Mutations in a minibinder against the FlgN protein of Sphingomonadaceae

The binder covers a helical surface of FlgN, a protein from Sphingomonadaceae. Leucines and small alanines make up much of this surface, interspersed with glutamines and edged in places by arginines. The binder has 94 residues and meets it with an N-terminal loop and helices 1, 4 and 5. All structures and binding effects described here are computed, and none has been measured.

Target sequence: MTPTVAGMRIARSVTAFETELDNLLAKSGQLLAEVAHARAATGVEAHTMQQPLARVANVQRALVGARSELMRAHRDLSNLAQKMDLGVICPEAAKLNDSAPHLDGVAAITA

Starting binder sequence: SDDDDDEPGLINFNKLAKNKEFKKVAKKLLAAFEADDVKKFVKMVKKAKFDKQGQELLDLNAQLFQIAQRSKSGEVKKEHKKSVKIDLEFIIKN

Predicted complex (target, then binder):
Amino acid sequence: MTPTVAGMRIARSVTAFETELDNLLAKSGQLLAEVAHARAATGVEAHTMQQPLARVANVQRALVGARSELMRAHRDLSNLAQKMDLGVICPEAAKLNDSAPHLDGVAAITA
Amino acid sequence: SDDDDDEPGLINFNKLAKNKEFKKVAKKLLAAFEADDVKKFVKMVKKAKFDKQGQELLDLNAQLFQIAQRSKSGEVKKEHKKSVKIDLEFIIKN
């Protein structure tokens, strides 16, 4: 397996992982919608939503944090692949949602 | 009932809903959200100066709105928006 092929497989895995994280965040929104609907339909006091709202908010913060760390890990893997072979730079794989490709990453070579 | 006020790291939605200044910002954020104006939403969140829990909730909702705006999936986009709306409406209405 060449470094270029390895980099492409890693990019596919990261993209799939990010999609699953976004799907989990979507499910958390669906859960909140169901809880809010049930409370309204049953007439339960609003303050009882404190625990489910706060717990789901913590799940959402963890998922957003995991998503951010995944993007950082992807950047680190892209930089490592660049050190191994200039042909391994994949613009889509190296592109985090808010980052440009690191075309001049030669200075990022470590050990 | 009392444990939801005392748990560290747990956002106290009931306390935030009683804060008049927080409620006022939540109303403005909901208006920006309904207008699909993520830039205005994020700008207001960054200018806000609330306690740790208030900022954590606002930051979370800004992050969810930003992720929704970047999503290529209409399903994911729609569901993230539901979460933001529910949080803000709870604050405003309670």

Each candidate is compared with the parent sequence, meaning the best design up to that point, and its mutations are carried forward only where stated. Mutations always refer to the binder.

Candidate 1 carries F90R, and predicted affinity falls sharply. In the parent sequence, F90 of helix 5 rests against target A46, M49 and L53, whereas the arginine variant cannot be placed reliably on the target. This nonpolar patch probably suits an aromatic ring much better than a charged group that must shed water to approach it.

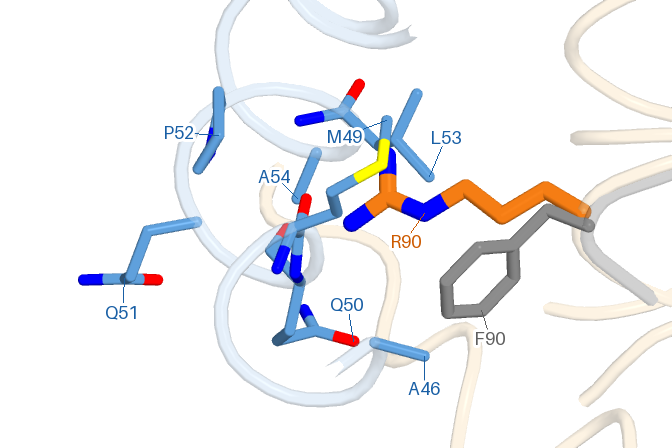
F90R overlaid on the parent pose near target A46, M49 and L53, with the old side chain gray, the new one orange and target residues blue. In every panel, a dashed line is a polar contact in that particular model; the text follows the consensus of the predictions, so the two can differ.

Candidate 2 combines E56I and E79N, leaving predicted affinity about the same. On helix 4, the salt bridge from E56 to target R61 gives way to simple contact between isoleucine and that arginine. On helix 5, N79 lies against target A26 and Q30, as the glutamate did. Neither charge appears essential, although opposing effects could cancel.

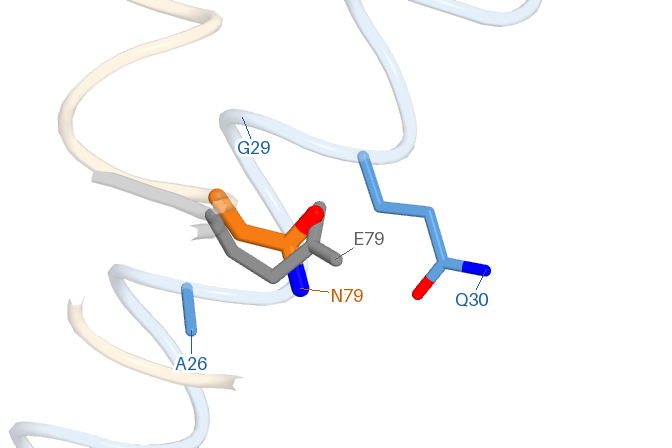
E79N beside target A26, G29 and Q30.

With D3A and L60E in candidate 3, predicted affinity is far lower. Binder D3, in the loop, has no lasting contact with the target, while L60 of helix 4 sits against target A57, Q60 and R61. The variant has no dependable binding arrangement. Replacing a well-seated leucine with a carboxylate is the likelier cause, even with an arginine nearby, but the mutations are not tested separately.

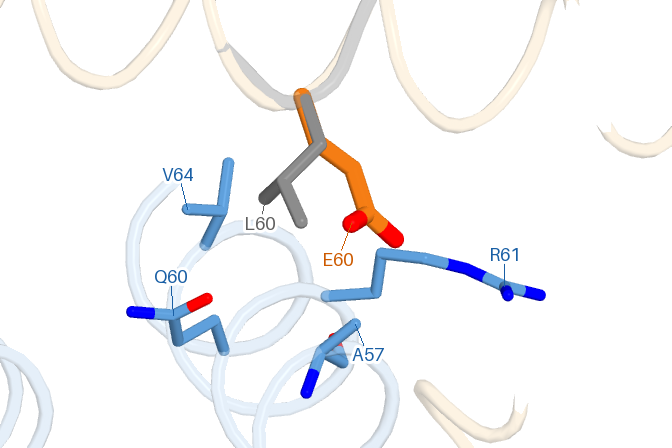
L60E overlaid on the parent pose, with target A57, Q60, R61 and V64.

Candidate 4 pairs F13N with R70D, and predicted affinity drops steeply. F13 of helix 1 covers target L53, A54 and A57 and makes a backbone hydrogen bond with target Q50. Binder R70 lies close to target R67, so aspartate could in principle relieve a repulsion. The model finds no convincing complex, however, and any such benefit goes unseen.

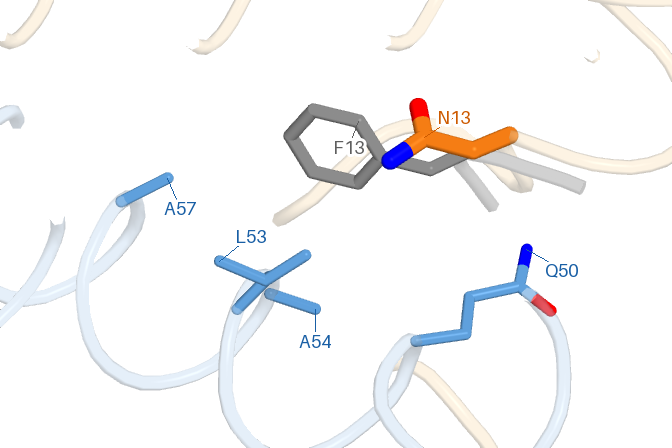
F13N with target Q50, L53, A54 and A57.

For candidate 5, F13M with F90L, predicted affinity is again much lower. Both original rings touch target L53, and without them the binder's placement is uncertain. Methionine and leucine are still hydrophobic, which suggests that at least one of these positions also needs the size or flat shape of phenylalanine.

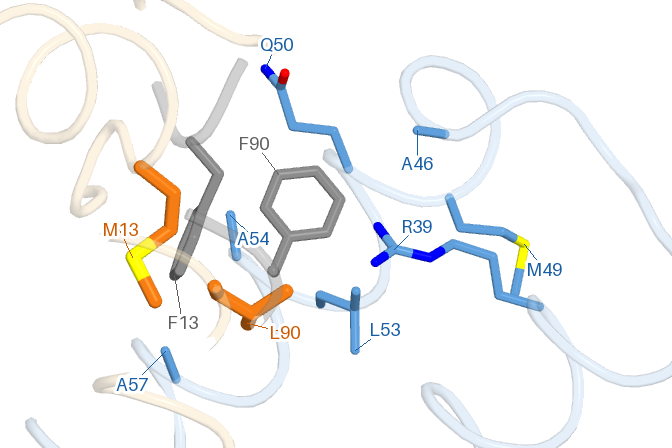
F13M and F90L with target A46, M49, Q50, L53, A54 and A57.

Candidate 6 has F13N alone, and predicted affinity falls a long way. The ring that covered target L53, A54 and A57 becomes a small polar amide, plausibly a poor partner for these nonpolar side chains, and no reliable complex emerges. This mutation is enough to account for candidate 4, leaving the effect of R70D unknown.

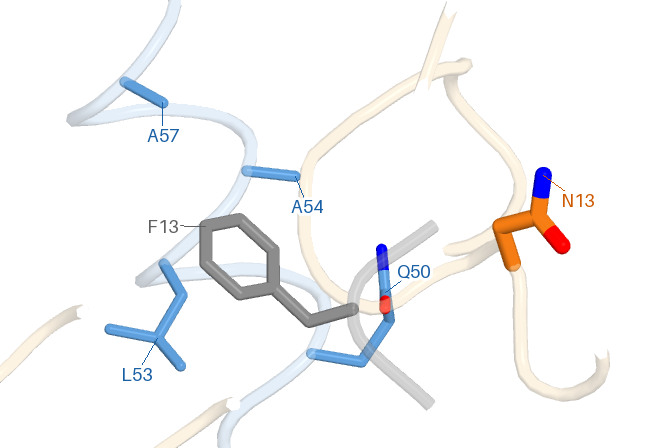
F13N overlaid on the parent pose, with target Q50, L53, A54 and A57.

E56F and F90Y, in candidate 7, give a far lower predicted affinity. F56 touches target R61 but cannot form the salt bridge, and binder L60 loses its contact with that arginine. Y90 stays against target M49 and L53 and hydrogen-bonds to the backbone of target H47, but no longer meets A46. The new bond evidently does not make up for the disturbance, which could come from either mutation.

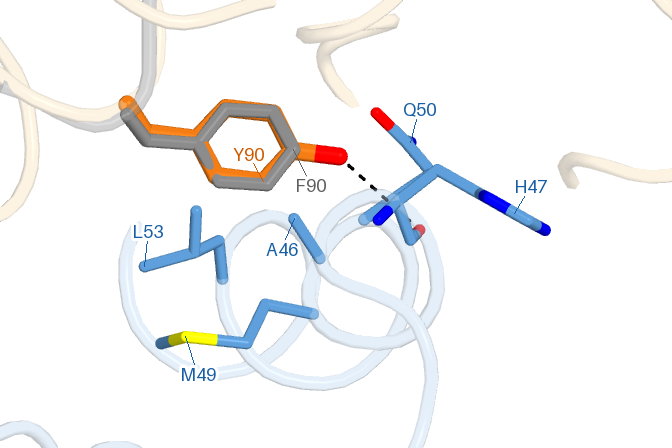
F90Y with target A46, H47, M49, Q50 and L53.

Candidate 8 introduces L60R and L64F on helix 4, and predicted affinity falls markedly. L60 had lain against target A57, Q60 and R61, while L64 only grazed target L25, Q60 and V64. The variant's position on the target is unresolved. An arginine beside target R61 may be repelled, and the larger ring may crowd the interface. Both charges tried at position 60 thus accompany large losses, each with a second mutation.

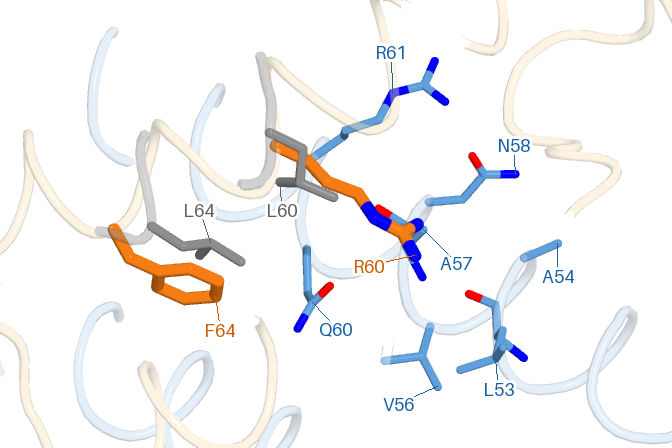
L60R and L64F overlaid on the parent pose, with target A57, Q60 and R61.

In candidate 9, D59K and I92V are made together, and predicted affinity rises. D59 of helix 4 had no steady partner, whereas the longer lysine reaches I109 near the target's C-terminus. Position 92 on helix 5 makes no regular target contact with either side chain. Elsewhere, binder H80 now touches target D22 and hydrogen-bonds to its backbone. These contacts may contribute, but neither mutation can be credited alone. Both enter the parent sequence.

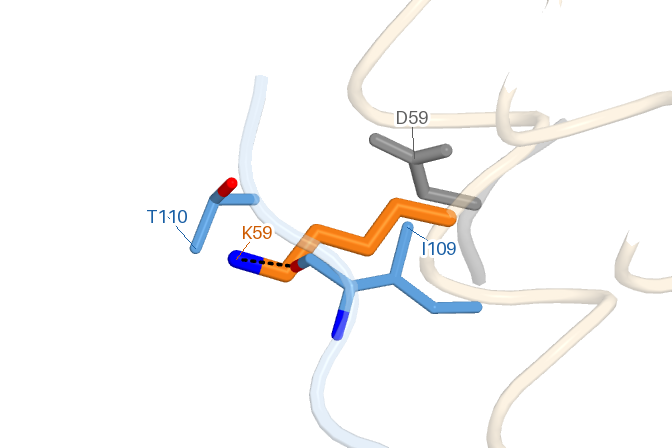
D59K with target I109 and T110.

Candidate 10 carries I11H and E79D, and its predicted affinity is much lower. H11 keeps the loop's backbone hydrogen bond with target Q50, and D79 stays against target A26 and Q30 while adding a hydrogen bond to Q30. The loop nevertheless shifts: binder G9 loses its backbone bond with target N58, and binder L10 moves from target A54 and R55 to A57 and R61. That displacement hints at I11H as the cause, without isolating it.

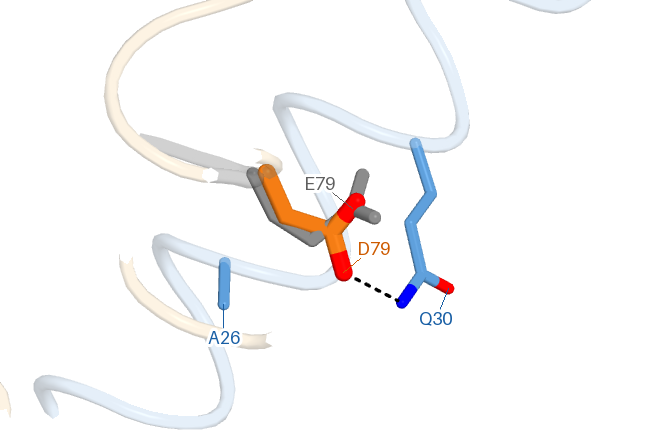
E79D beside target A26 and Q30.

When L10A and F90M are combined in candidate 11, predicted affinity falls heavily. In the parent sequence, L10 leans on target A54 and R55, and F90 on target M49 and L53. The variant yields no trustworthy complex. Alanine shortens one nonpolar contact and methionine replaces a rigid ring with a flexible chain, so either could be responsible.

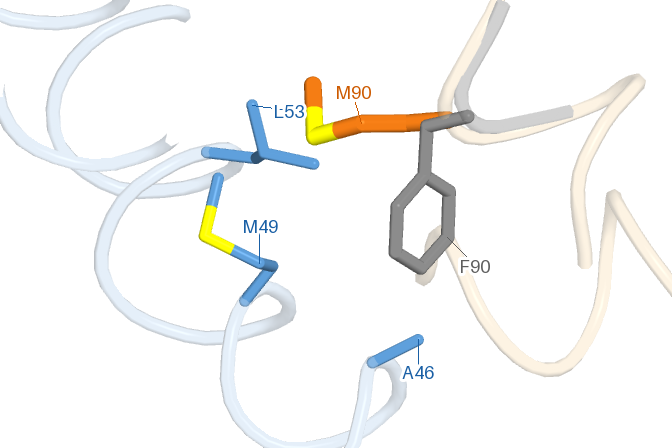
F90M overlaid on the parent pose, with target A46, M49 and L53.

Candidate 12 has E79N and D87H, both on helix 5, and predicted affinity is higher. N79 retains the contacts with target A26 and Q30. D87 only brushed target L32 and L53, but histidine settles against L32 and hydrogen-bonds to target Q60. Binder D5, E56 and V76 gain contact with target Q50, R61 and D22 respectively, while the H80 hydrogen bond and the F90 contact with M49 are lost.

A ring that can also hydrogen-bond plausibly suits this mixed surface better than a carboxylate. Since E79N was part of the neutral candidate 2, D87H is the likelier contributor, though it is never tested alone. Both mutations are carried forward.

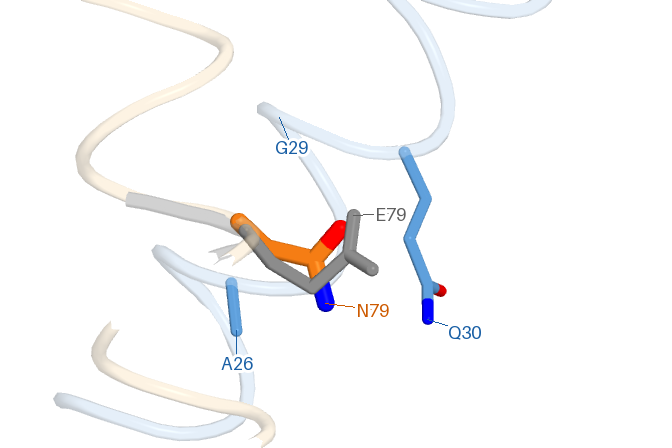
E79N with target A26, G29 and Q30.

N79D and H87F make up candidate 13, whose predicted affinity is essentially unchanged. D79 adds a hydrogen bond to target Q30. F87 gives up the bond to target Q60 but spreads over L32, L53, A57 and Q60, so wider nonpolar contact may substitute for it. That D79 is tolerated here adds to the suspicion about I11H in candidate 10. The parent sequence is retained.

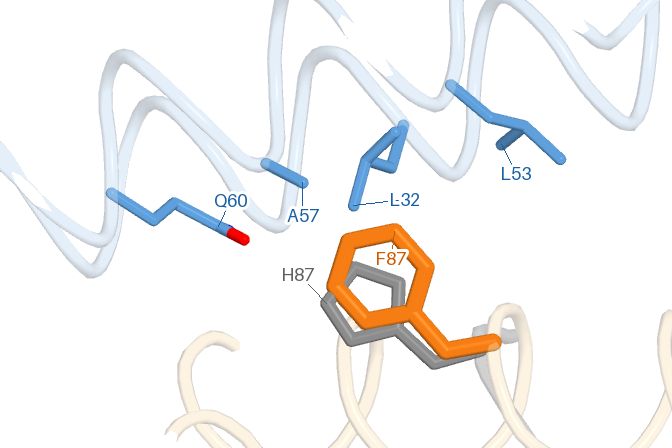
H87F with target L32, L53, A57 and Q60.

Candidate 14 makes the single mutation H80V on helix 5, and predicted affinity rises. Histidine touched target D22, L25 and A26, and valine keeps only the nonpolar L25 and A26. Binder I67 now also reaches target L25, and binder K82 meets target G29. A compact hydrophobic side chain probably matches this spot better and lets its neighbors settle against the target. V80 joins the parent sequence.

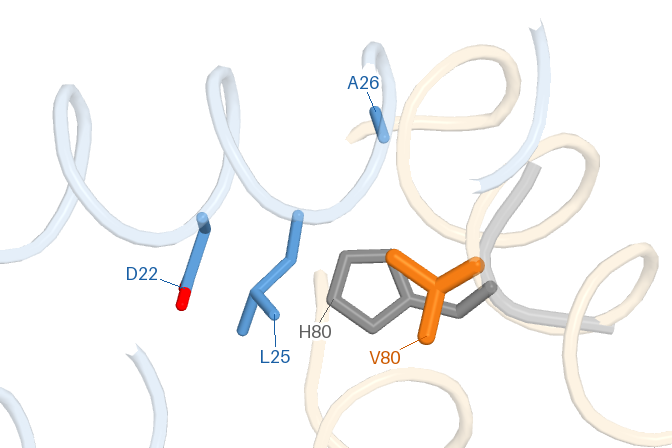
H80V with target D22, L25 and A26.

With I86H, candidate 15 shows no clear change in predicted affinity. On helix 5, histidine keeps the isoleucine's contacts with target L32 and A33 and extends to A36. Backbone hydrogen bonds also appear between binder G9 and target R61, and between binder S83 and target G29. The added contacts bring no evident gain, perhaps because a more polar side chain now faces a nonpolar patch.

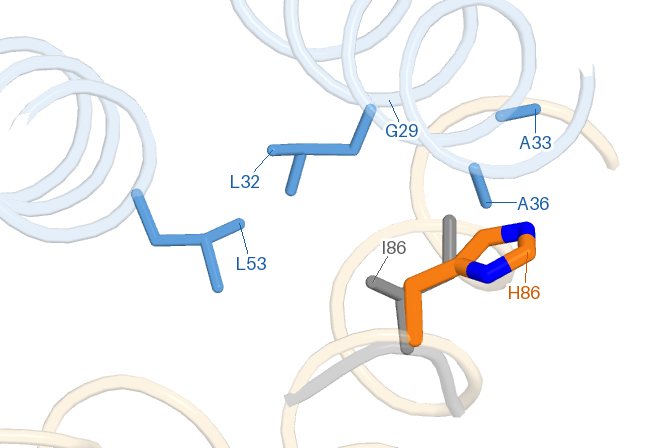
I86H with target G29, L32, A33 and A36.

Candidate 16 carries L64M, and predicted affinity holds roughly level. Leucine at this helix 4 position now touches target L25, and methionine reaches both L25 and Q60. Binder E75 gains a hydrogen bond to target Q30, while K82 leaves target G29. The two similarly sized nonpolar side chains appear interchangeable here.

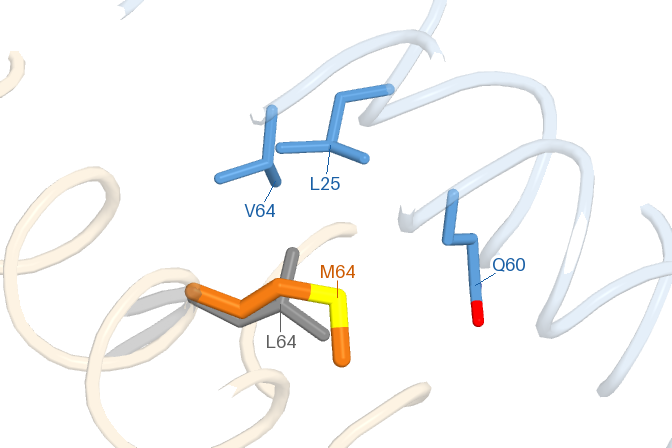
L64M with target L25, Q60 and V64.

D5E, in candidate 17, leaves predicted affinity about where it was. The loop aspartate makes only glancing contact with target Q51, and the glutamate has no consistent partner. A charge-preserving change at the fringe of the interface would be expected to matter little.

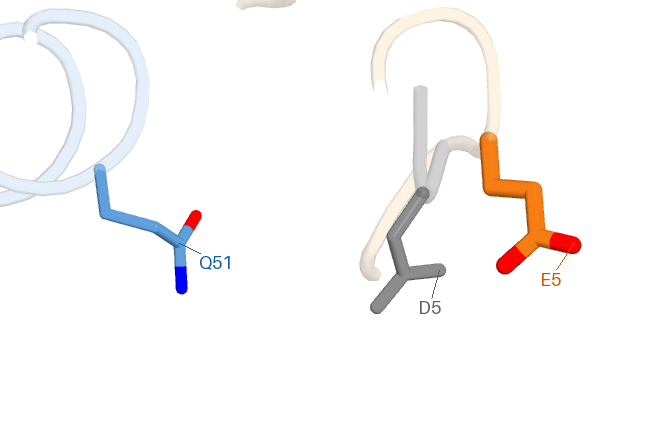
D5E near target Q51.

Candidate 18 combines E7M and F13A, and predicted affinity is lower. M7 loses the salt bridge to target R55 and only skims N58. A13 leaves target L53, A54 and A57, retaining just a faint contact with Q50, and binder G9 and N14 rearrange their backbone hydrogen bonds. Loss of the ring fits the earlier results at position 13, but the salt bridge may also matter. The fall is smaller than with F13N, possibly because alanine adds no polar group, though the parent sequence also differs.

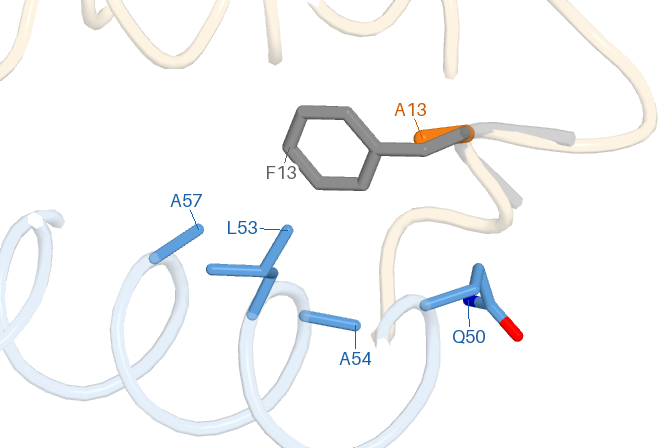
F13A with target Q50, L53, A54 and A57.

For candidate 19, with V80W and S83V on helix 5, predicted affinity is far lower. W80 touches target D22, L25 and A26 and hydrogen-bonds to the D22 backbone. V83 cannot make the serine's hydrogen bond to target Q60 and meets its surroundings only loosely. Binder I67 loses target L25 and K82 loses target G29, undoing the gains seen with H80V. The bulky ring may prop the helices apart, although the lost serine bond could equally be responsible.

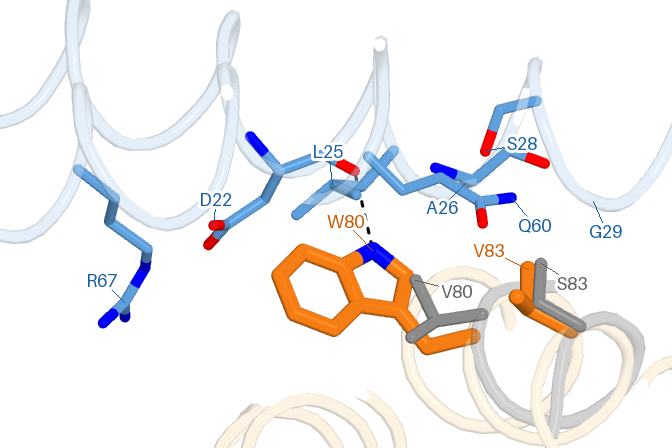
V80W and S83V with target D22, L25, A26, G29 and Q60.

The best design overall is candidate 14, which carries D59K, E79N, H80V, D87H and I92V. Its predicted affinity is far higher than that of the starting binder, and its interface is modelled with confidence. In this model F90 touches target A46, M49 and L53, and the K59 contact with target I109 is not seen.

Final binder sequence: SDDDDDEPGLINFNKLAKNKEFKKVAKKLLAAFEADDVKKFVKMVKKAKFDKQGQELLKLNAQLFQIAQRSKSGEVKKNVKKSVKIHLEFIVKN

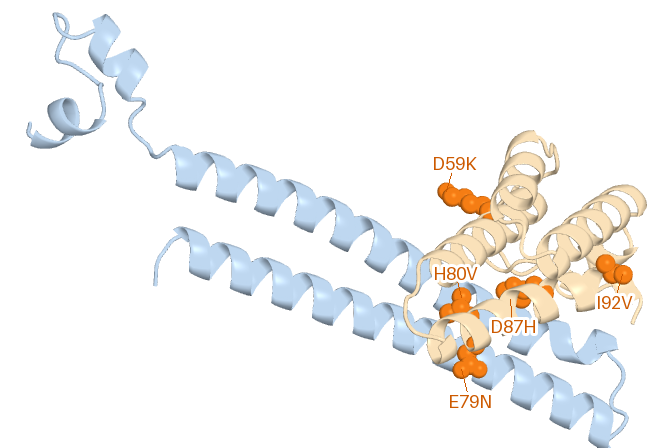
The whole final complex, with the target pale blue, the binder pale orange and side chains that differ from the start as orange spheres.

The predictions favor a binder that covers the target's nonpolar surface around L53 with phenylalanines at positions 13 and 90, the two positions where a single polar or charged substitution causes a large loss. With less certainty, they favor leucine at 60 against target A57, Q60 and R61, and an undisturbed loop with L10 and I11. Position 80 does best with compact valine against target L25 and A26. Position 87 accommodates a ring, histidine or phenylalanine, beside target L32 and Q60. The S83 hydrogen bond to target Q60 and the E7 salt bridge to target R55 are worth keeping, though neither is tested alone.

Binder positions 5, 64, 79 and 86 tolerate modest changes. The predictions argue against replacing either phenylalanine, putting a charge at 60, or combining a bulky residue at 80 with loss of the serine at 83. On this target, an extra hydrogen bond or contact is not by itself a sign of higher predicted affinity.